The binder covered a mostly helical surface of a four helix bundle protein from a Myxococcales bacterium, where small and medium hydrophobic side chains lay among arginines and glutamates. The design was a nanobody (VHH), numbered here sequentially along the chain rather than by an antibody scheme.

Target sequence: MTTYELTVDMVRAMRPVLERIARQDPDLARQLRRAAASVPLNVAEGLPSRGRNRGAHLQRALGSARECVACLDVAGALGYASETLVADARARVDRCCAALWCLVHRPRW

Starting nanobody: QVQLQESGGGLVQAGGSLRLSCAASGSSSGIFLGGWYRQAPGKQREFVAISVLDNEKYAGSVKGRFTISRDNAKNTVYLQMNSLEPEDTAVYYCNVFLGAREYWGQGTQVTVSA

A model of the two together, with the target as the first chain:
């Protein structure tokens, strides 16, 4: 599974937790929805690019993925979704963060 | 068997408009993510536009001129291209996710004459 496919899969899997958050905190749900979508949107532009453009978009993708972590942690702390649902979504975002970190920090040779 | 049918390309004068279509068939899943890429002769394929969860991103060179949209009932993604310039000349490829799987169109030629 490519990094791009991982990010799309993460967004697809985010839908259940987004629905649960939206019932209690529509503003947090909107923030998470925007951050989650931004990950594959930036990867789609970044991966075919070179140099500074590639790096900038991949850095933004990683930043958006970290924002997803923060939104999920807040949702969990406020009890907006079950521990299991939050943990599942968090695991998928963590996988994306790891893959993106490797792409952003890959040495050029 | 999944099939993507691209249409709407062709020859147009600078300043003109075209609408590309990419219709998916043969899948029980709707388009979750839709996008467009292009490749000019002798150049690498480049990103044009993408949409997921009602969020969109455009390449800087087309922002304000191109609009991505989709019709979920027709399982189709569109690219409206306005104020076309000769540098927009390329083969345009649609890229979609139907459920969990990624698919690419065969490409459609867009040629913008001065």
């Amino acid at each position: 599974m490519t990094t791009y496919e991982l990010t799309v899969d993460m967004v697809r899997a985010m839908r259940p937790v987004l629905e649960r958050i939206a019932r209690q905190d529509p503003d947090l749900a909107r923030q998470l929805r925007r951050a989650a979508a931004s990950v594959p949107l930036n990867v789609a532009e970044g991966l075919p690019s070179r140099g500074r453009n590639r790096g900038a978009h991949l850095q933004r993708a990683l930043g958006s993925a970290r924002e997803c972590v923060a939104c999920l942690d807040v949702a969990g702390a406020l009890g907006y979704a079950s521990e299991t649902l939050v943990a599942d979504a968090r695991a998928r975002v963590d996988r994306c963060c790891a893959a993106l970190w490797c792409l952003v920090h890959r040495p050029r040779w | 068997q999944v099939q993507l049918q691209e249409s709407g390309g062709g020859l147009v004068q600078a300043g003109g408009s075209l609408r590309l279509s990419c219709a998916a068939s043969g899948s029980s899943s709707g388009i979750f993510l839709g996008g467009w890429y292009r490749q000019a002769p002798g150049k690498q394929r480049e990103f044009v536009a993408i949409s997921v969860l009602d969020n969109e991103k455009y390449a800087g060179s087309v922002k304000g001129r191109f609009t991505i949209s989709r019709d979920n009932a027709k399982n189709t993604v569109y690219l409206q291209m306005n104020s076309l310039e000769p540098e927009d000349t390329a083969v345009y490829y649609c890229n979609v996710f139907l459920g969990a799987r990624e698919y690419w169109g065969q490409g459609t030629q867009v040629t913008v004459s001065a």

On the target, this surface included Y4, E5, V8, V11 and R12 near the N-terminus, and a second helical stretch from R33 to E45. Each round made one or two substitutions in the parent sequence, meaning the best nanobody up to that point. All structures and effects described here came from computation, with nothing measured by experiment.

## Round 1

With F32→W in CDR1 and K57→N in CDR2, the nanobody ranked worse than the starting sequence. F32 had rested against target V8, V11 and R12, while K57 had lain along target L41 and N42 and formed a salt bridge with E45. Tryptophan adds bulk, and asparagine lacks the charge for that bridge. Either could have mattered, but the variant could not be placed reliably on the target.

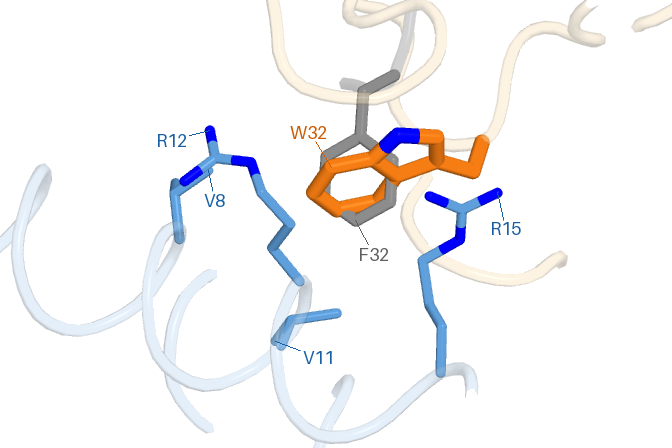
F32→W beside target V8, V11, R12 and R15, with the old side chain in gray, the new one in orange and target residues in blue. Only one of the repeated predictions is pictured each time, with dashes for its possible hydrogen bonds; some don't hold up in repeat predictions, and the text doesn't count them.

## Round 2

The CDR2 pair L53→Q and N55→L was predicted to be damaging. L53 had contacted target V11 and R33, and N55 had touched target A37. One position became more polar and the other more hydrophobic, and without a dependable model of the complex their effects could not be separated.

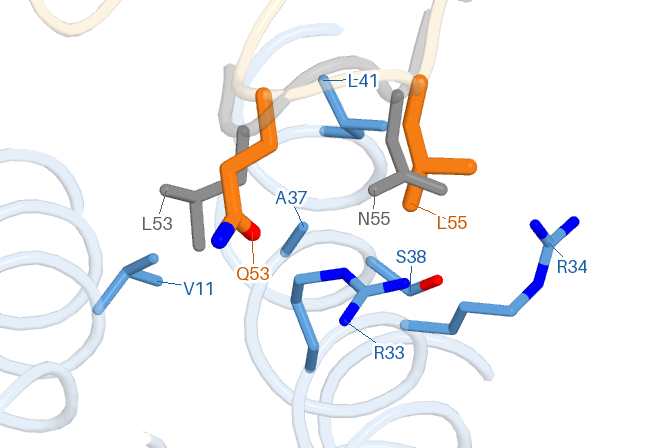
L53→Q and N55→L with target V11, R33, R34, A37, S38 and L41.

## Round 3

Combining F32→Y with L53→E reduced predicted binding. Both original side chains were nonpolar and both met target V11. A hydroxyl or carboxylate is costly to bury there, which may have outweighed any attraction between glutamate and target R33, although the binding mode remained uncertain.

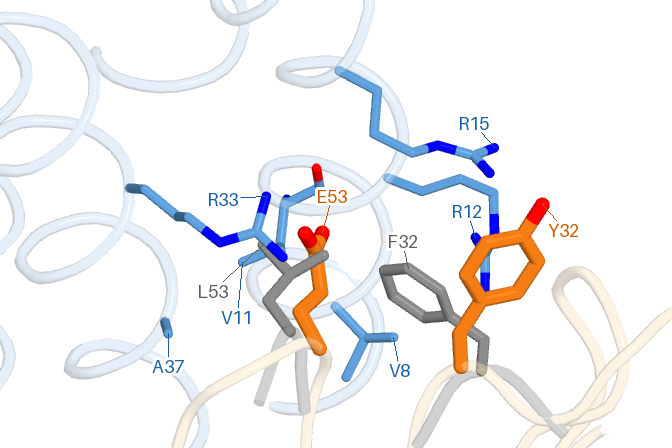
F32→Y and L53→E laid onto the earlier design's pose, near target V8, V11, R12, R15, R33 and A37.

## Round 4

K57→T on its own made the modelled interaction weaker, and no trustworthy pose emerged. Lysine had run its hydrocarbon stem past target L41 and N42 and paired its charge with E45. Threonine is short and neutral, as was the asparagine of round 1. This suggested that reach and positive charge were useful here, despite the like charge of target R60 nearby.

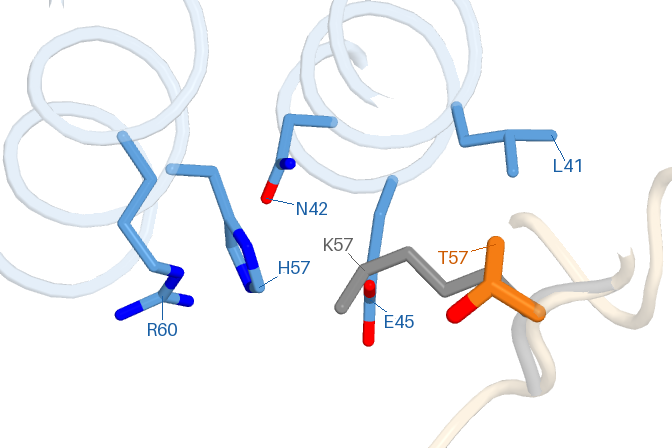
K57→T with target L41, N42, E45, H57 and R60.

## Round 5

A variant carrying V52→S and L53→I ranked worse. V52 had covered target A37 and L41, a nonpolar spot that serine would be expected to fill poorly. Isoleucine kept position 53 hydrophobic but moved the branch closer to the backbone, possibly altering the fit against target V11 and R33. The complex was too uncertain to show which mattered.

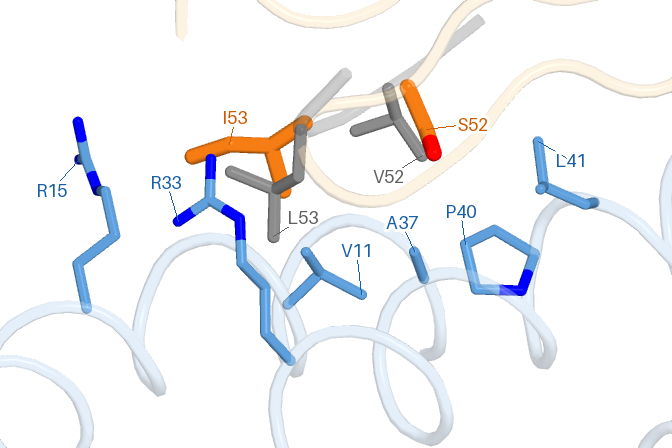
V52→S and L53→I laid onto the earlier design's pose, with target V11, R15, R33, A37, P40 and L41.

## Round 6

I50→P together with Y58→L was expected to give a weaker binder. I50 had sat against target L41, whereas Y58 only grazed target E45. Proline removes a backbone NH and could have distorted the strand leading into the CDR2 loop, but no reliable structure was available to check this. The starting sequence remained the parent.

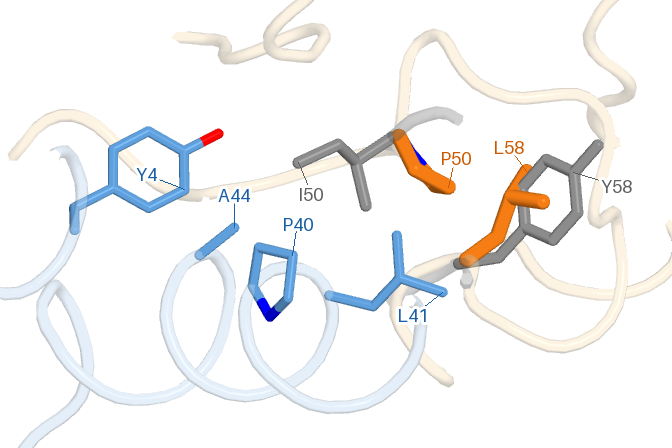
I50→P and Y58→L laid onto the earlier design's pose, near target Y4, P40, L41 and A44.

## Round 7

The single CDR2 substitution N55→F made the modelled interaction much stronger. Asparagine had reached only target A37, while phenylalanine also lay against R33 and R34. An aromatic ring can cover an alanine methyl group and the long stems of neighbouring arginines at once, which probably explained the gain. A backbone hydrogen bond from nanobody G99 to target R12 was lost, but the variant still became the new parent sequence.

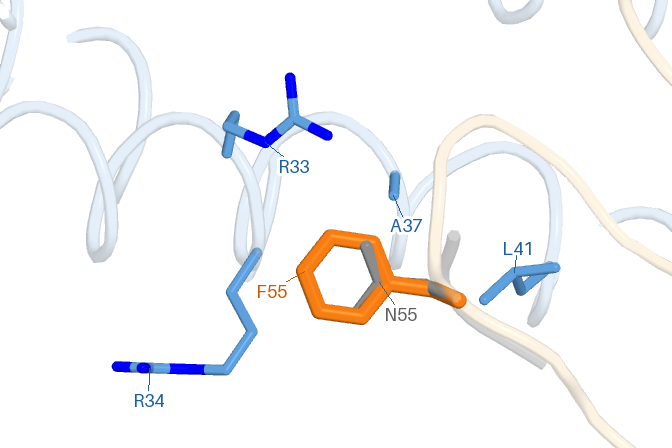
N55→F with target R33, R34, A37 and L41.

## Round 8

Changing the same position again, F55→K, greatly reduced predicted binding and left the nanobody without a well-defined pose. The ring that had spanned target R33, R34 and A37 gave way to a flexible, positively charged chain. Lost packing and repulsion from the arginines were both plausible causes, and F55 was kept.

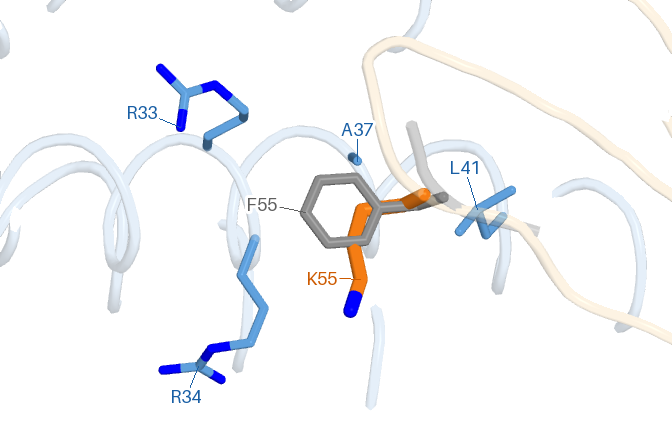
F55→K with target R33, R34, A37 and L41.

## Round 9

F32→Y paired with the CDR3 substitution A100→G ranked far worse. In this parent, F32 contacted target R15 as well as V8, V11 and R12, while A100 only brushed target D9 and R12. Tyrosine may have put a polar tip into a snug site, and glycine may have loosened the loop. The variant's placement was too unreliable to decide between them.

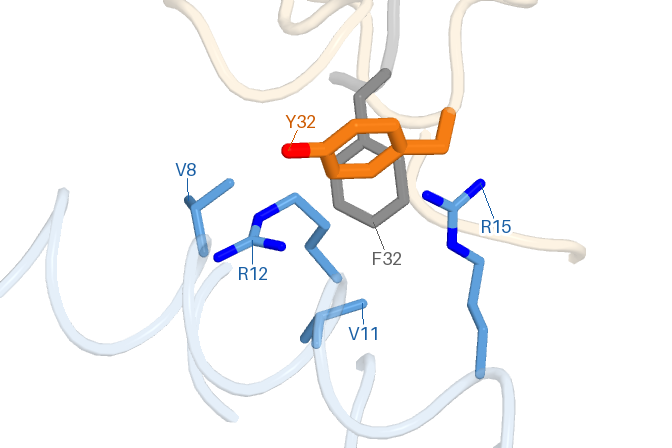
F32→Y with target V8, V11, R12 and R15.

## Round 10

When F32→Y was combined with G99→Q, the modelled interaction became much weaker. Nanobody G99 had made only marginal contact with target R12, but glycine can adopt backbone angles that glutamine cannot easily match. A strained CDR3 was therefore possible, as was a poor fit of tyrosine against target V8 and V11. No convincing complex was obtained.

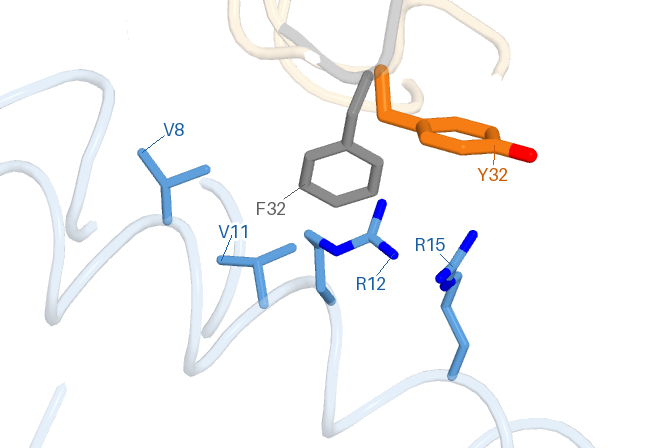
F32→Y laid onto the earlier design's pose, beside target V8, V11, R12 and R15.

## Round 11

The CDR3 substitutions N95→Y and F97→L were predicted to be severely damaging. N95 had been at the fringe of target Y4, and F97 had lain across target Y4, E5 and V8. The pair added a large ring at one position and removed one at the other. With the pose unresolved, the result did not establish that position 97 needed an aromatic residue.

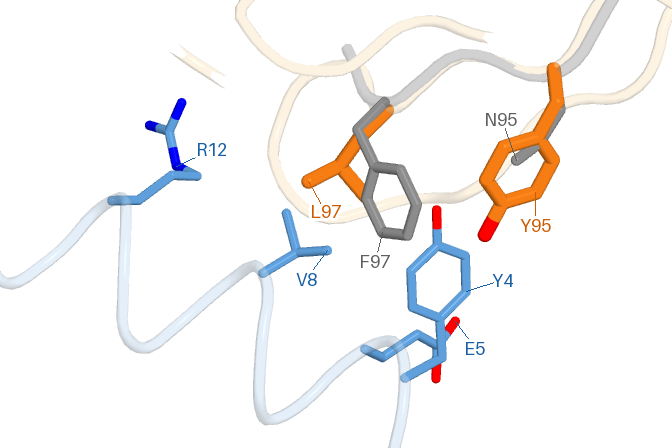
N95→Y and F97→L laid onto the earlier design's pose, with target Y4, E5, V8 and R12.

## Round 12

L53→K with A59→G was expected to make a much weaker binder. Leucine had contacted target V11 and R33, while A59 had hardly reached target E45. Lysine would bring a positive charge toward R33, an unpromising match, though the uncertain model could not confirm it. Like the other replacements of L53, this one was tested only alongside a second substitution.

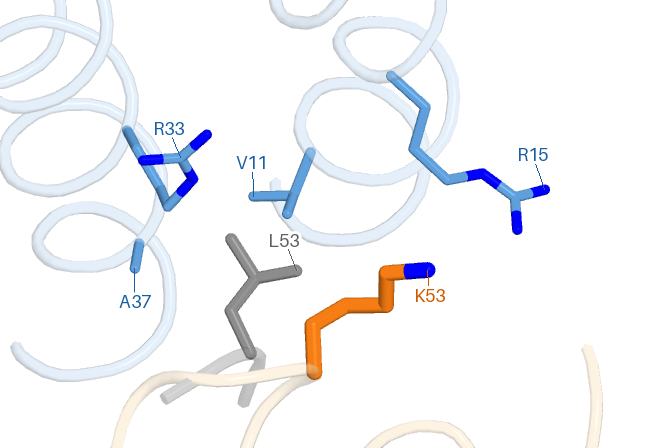
L53→K with target V11, R15, R33 and A37.

## Round 13

E102→V alone, in CDR3, sharply reduced predicted binding. Nanobody E102 had rested on target Y4, close to the like charge of target E5, so removing its charge might have seemed helpful. Instead the variant had no dependable pose. The shorter, branched valine may have lost the Y4 contact or disturbed the loop, but the contacts did not explain so large a drop.

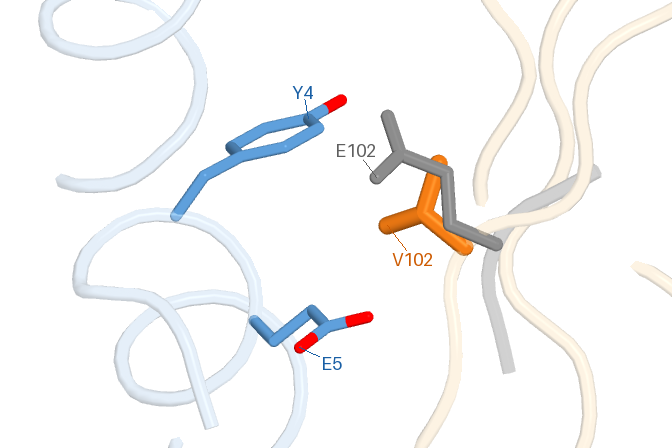
E102→V with target Y4 and E5.

## Round 14

Together, F32→Y and F55→K ranked far worse. They altered both the ring against target V8, V11, R12 and R15 and the ring against target R33, R34 and A37, and the complex could not be modelled with confidence. Because F55→K had caused a large predicted loss by itself, this round said little about tyrosine. The parent sequence was still the one from round 7.

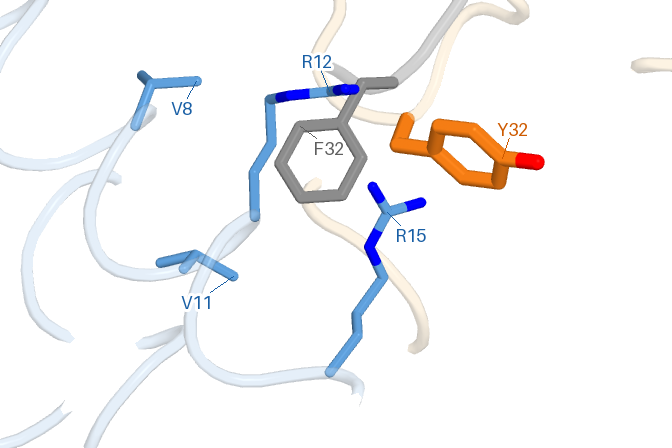
F32→Y laid onto the earlier design's pose, near target V8, V11, R12 and R15.

## Round 15

F32→I combined with F97→N improved predicted binding. Both new side chains were smaller and touched less of the target: I32 kept V8 and R12 but gave up V11 and R15, and N97 kept V8 but gave up Y4 and E5. Elsewhere, nanobody L33 gained contacts with target Y4 and P40, and A100 settled against target D9.

Nanobody Q44 lost its hydrogen bond to target R50, F47 its contact with target A44, and D54 its salt bridge with target R33. Removing the rings may have let CDR1 and CDR3 seat more closely, though neither substitution could be credited alone. Both were carried into the new parent sequence.

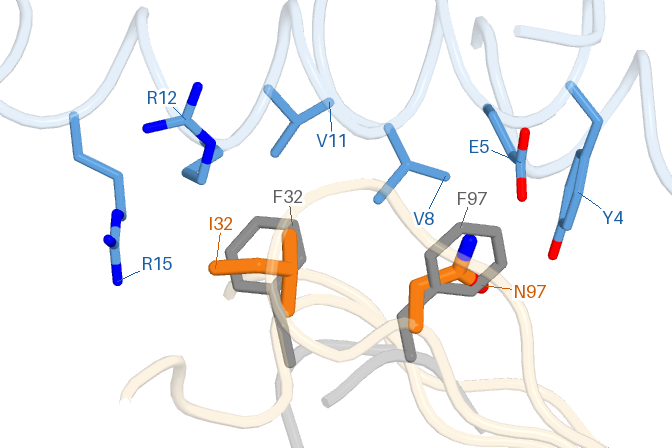
F32→I and F97→N with target Y4, E5, V8, V11, R12 and R15.

## Round 16

The CDR1 substitution L33→Y made the modelled interaction far weaker. Leucine had fitted among target Y4, V8 and P40. With tyrosine the nanobody shifted, and the ring met target A98 and C102 instead. The contacts of nanobody I32 with target V8, V52 with A37 and L53 with R33 disappeared, suggesting that tyrosine was too large or too polar for the original site.

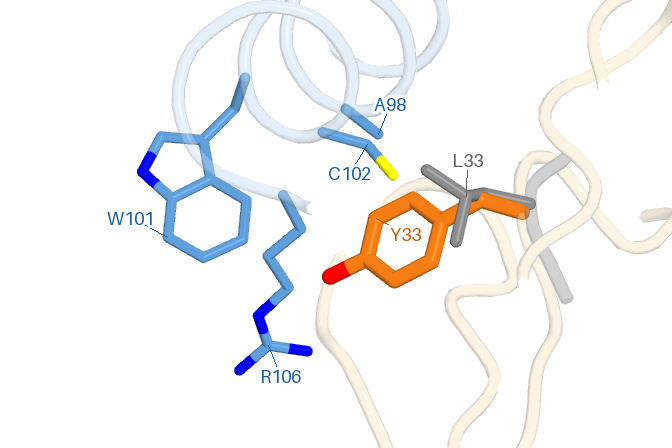
L33→Y with the old binder laid onto the new pose, near target A98, W101, C102 and R106.

## Round 17

R101→I in CDR3 was predicted to be tolerated, ranking about level with the parent sequence. Arginine and isoleucine each only skimmed target E5, so this position apparently contributed little. Nanobody L53 lost its contact with target R33 without an evident net cost. The substitution was not carried forward.

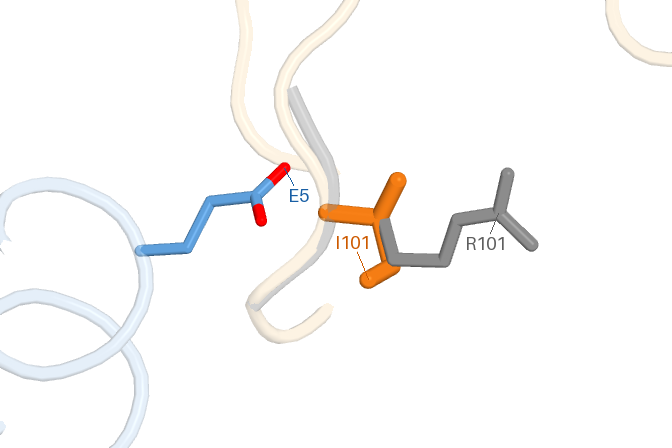
R101→I beside target E5.

## Round 18

With F55→R and R101→S, the nanobody was expected to be a much weaker binder. R55 hydrogen-bonded to the backbone of target R34 and touched A37 and L41, but lacked the ring's packing against R33 and R34. S101 stayed marginal to target E5, and nanobody F47 gained a backbone hydrogen bond with target R50. The new bonds did not compensate. Rounds 8 and 17 made position 55 the likelier cause, although arginine was not tested there alone.

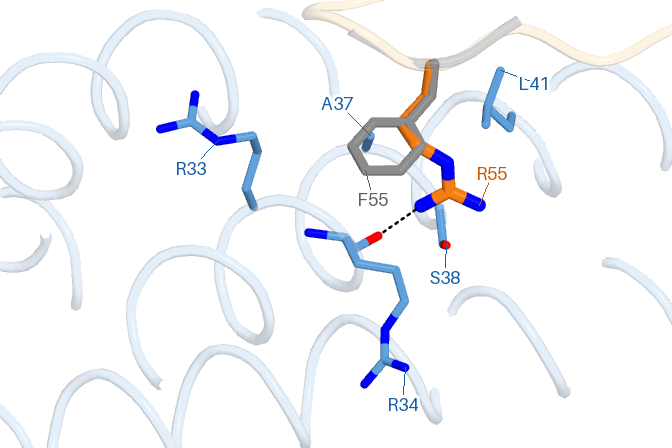
F55→R with target R33, R34, A37, S38 and L41.

## Round 19

F55→K plus G99→A ranked far worse, with no reliable binding mode. G99 had only lightly touched target V8 and R12, whereas F55 had covered target R33, R34 and A37. The lysine could have accounted for the loss, as in round 8, leaving the effect of alanine unknown.

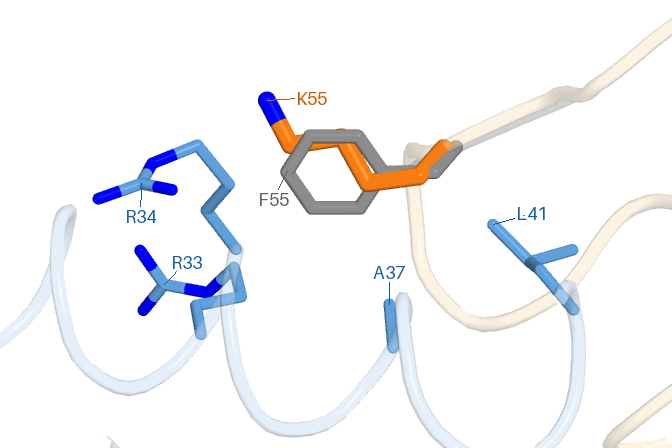
F55→K with target R33, R34, A37 and L41.

## The resulting design and what the target favors

The best design was that of round 15, carrying F32→I, N55→F and F97→N. It ranked far better than the start, and its interface was predicted with moderate confidence.

Final nanobody: QVQLQESGGGLVQAGGSLRLSCAASGSSSGIILGGWYRQAPGKQREFVAISVLDFEKYAGSVKGRFTISRDNAKNTVYLQMNSLEPEDTAVYYCNVNLGAREYWGQGTQVTVSA

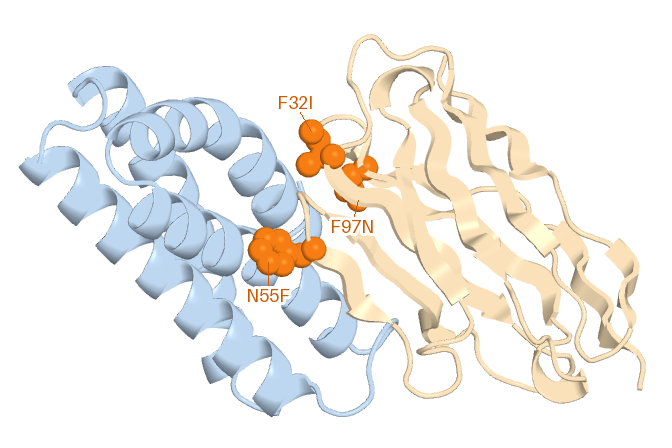
The whole final complex, with the target in pale blue, the binder in pale orange and the side chains that differ from the start as orange spheres.

The predictions most clearly favored phenylalanine at nanobody position 55, over target R33, R34 and A37, and disfavored a positive charge there. They also favored lysine over threonine at 57, where it paired with target E45. Between these sites and target V11, the aliphatic I50, V52 and L53 covered target L41, A37 and V11. Every variant replacing them ranked worse, though always with two substitutions at once.

Around target Y4 and V8, the predictions favored modest side chains: leucine at nanobody position 33, and isoleucine at 32 together with asparagine at 97. Tyrosine at 33 was one to avoid, and tyrosine or tryptophan at 32 appeared only in pairs that ranked worse. Glutamate was preferred to valine at 102, where in the final model it contacted target Y4 and E5 and made a backbone hydrogen bond to E5. Position 101 accepted isoleucine and appeared to have little role in the interface.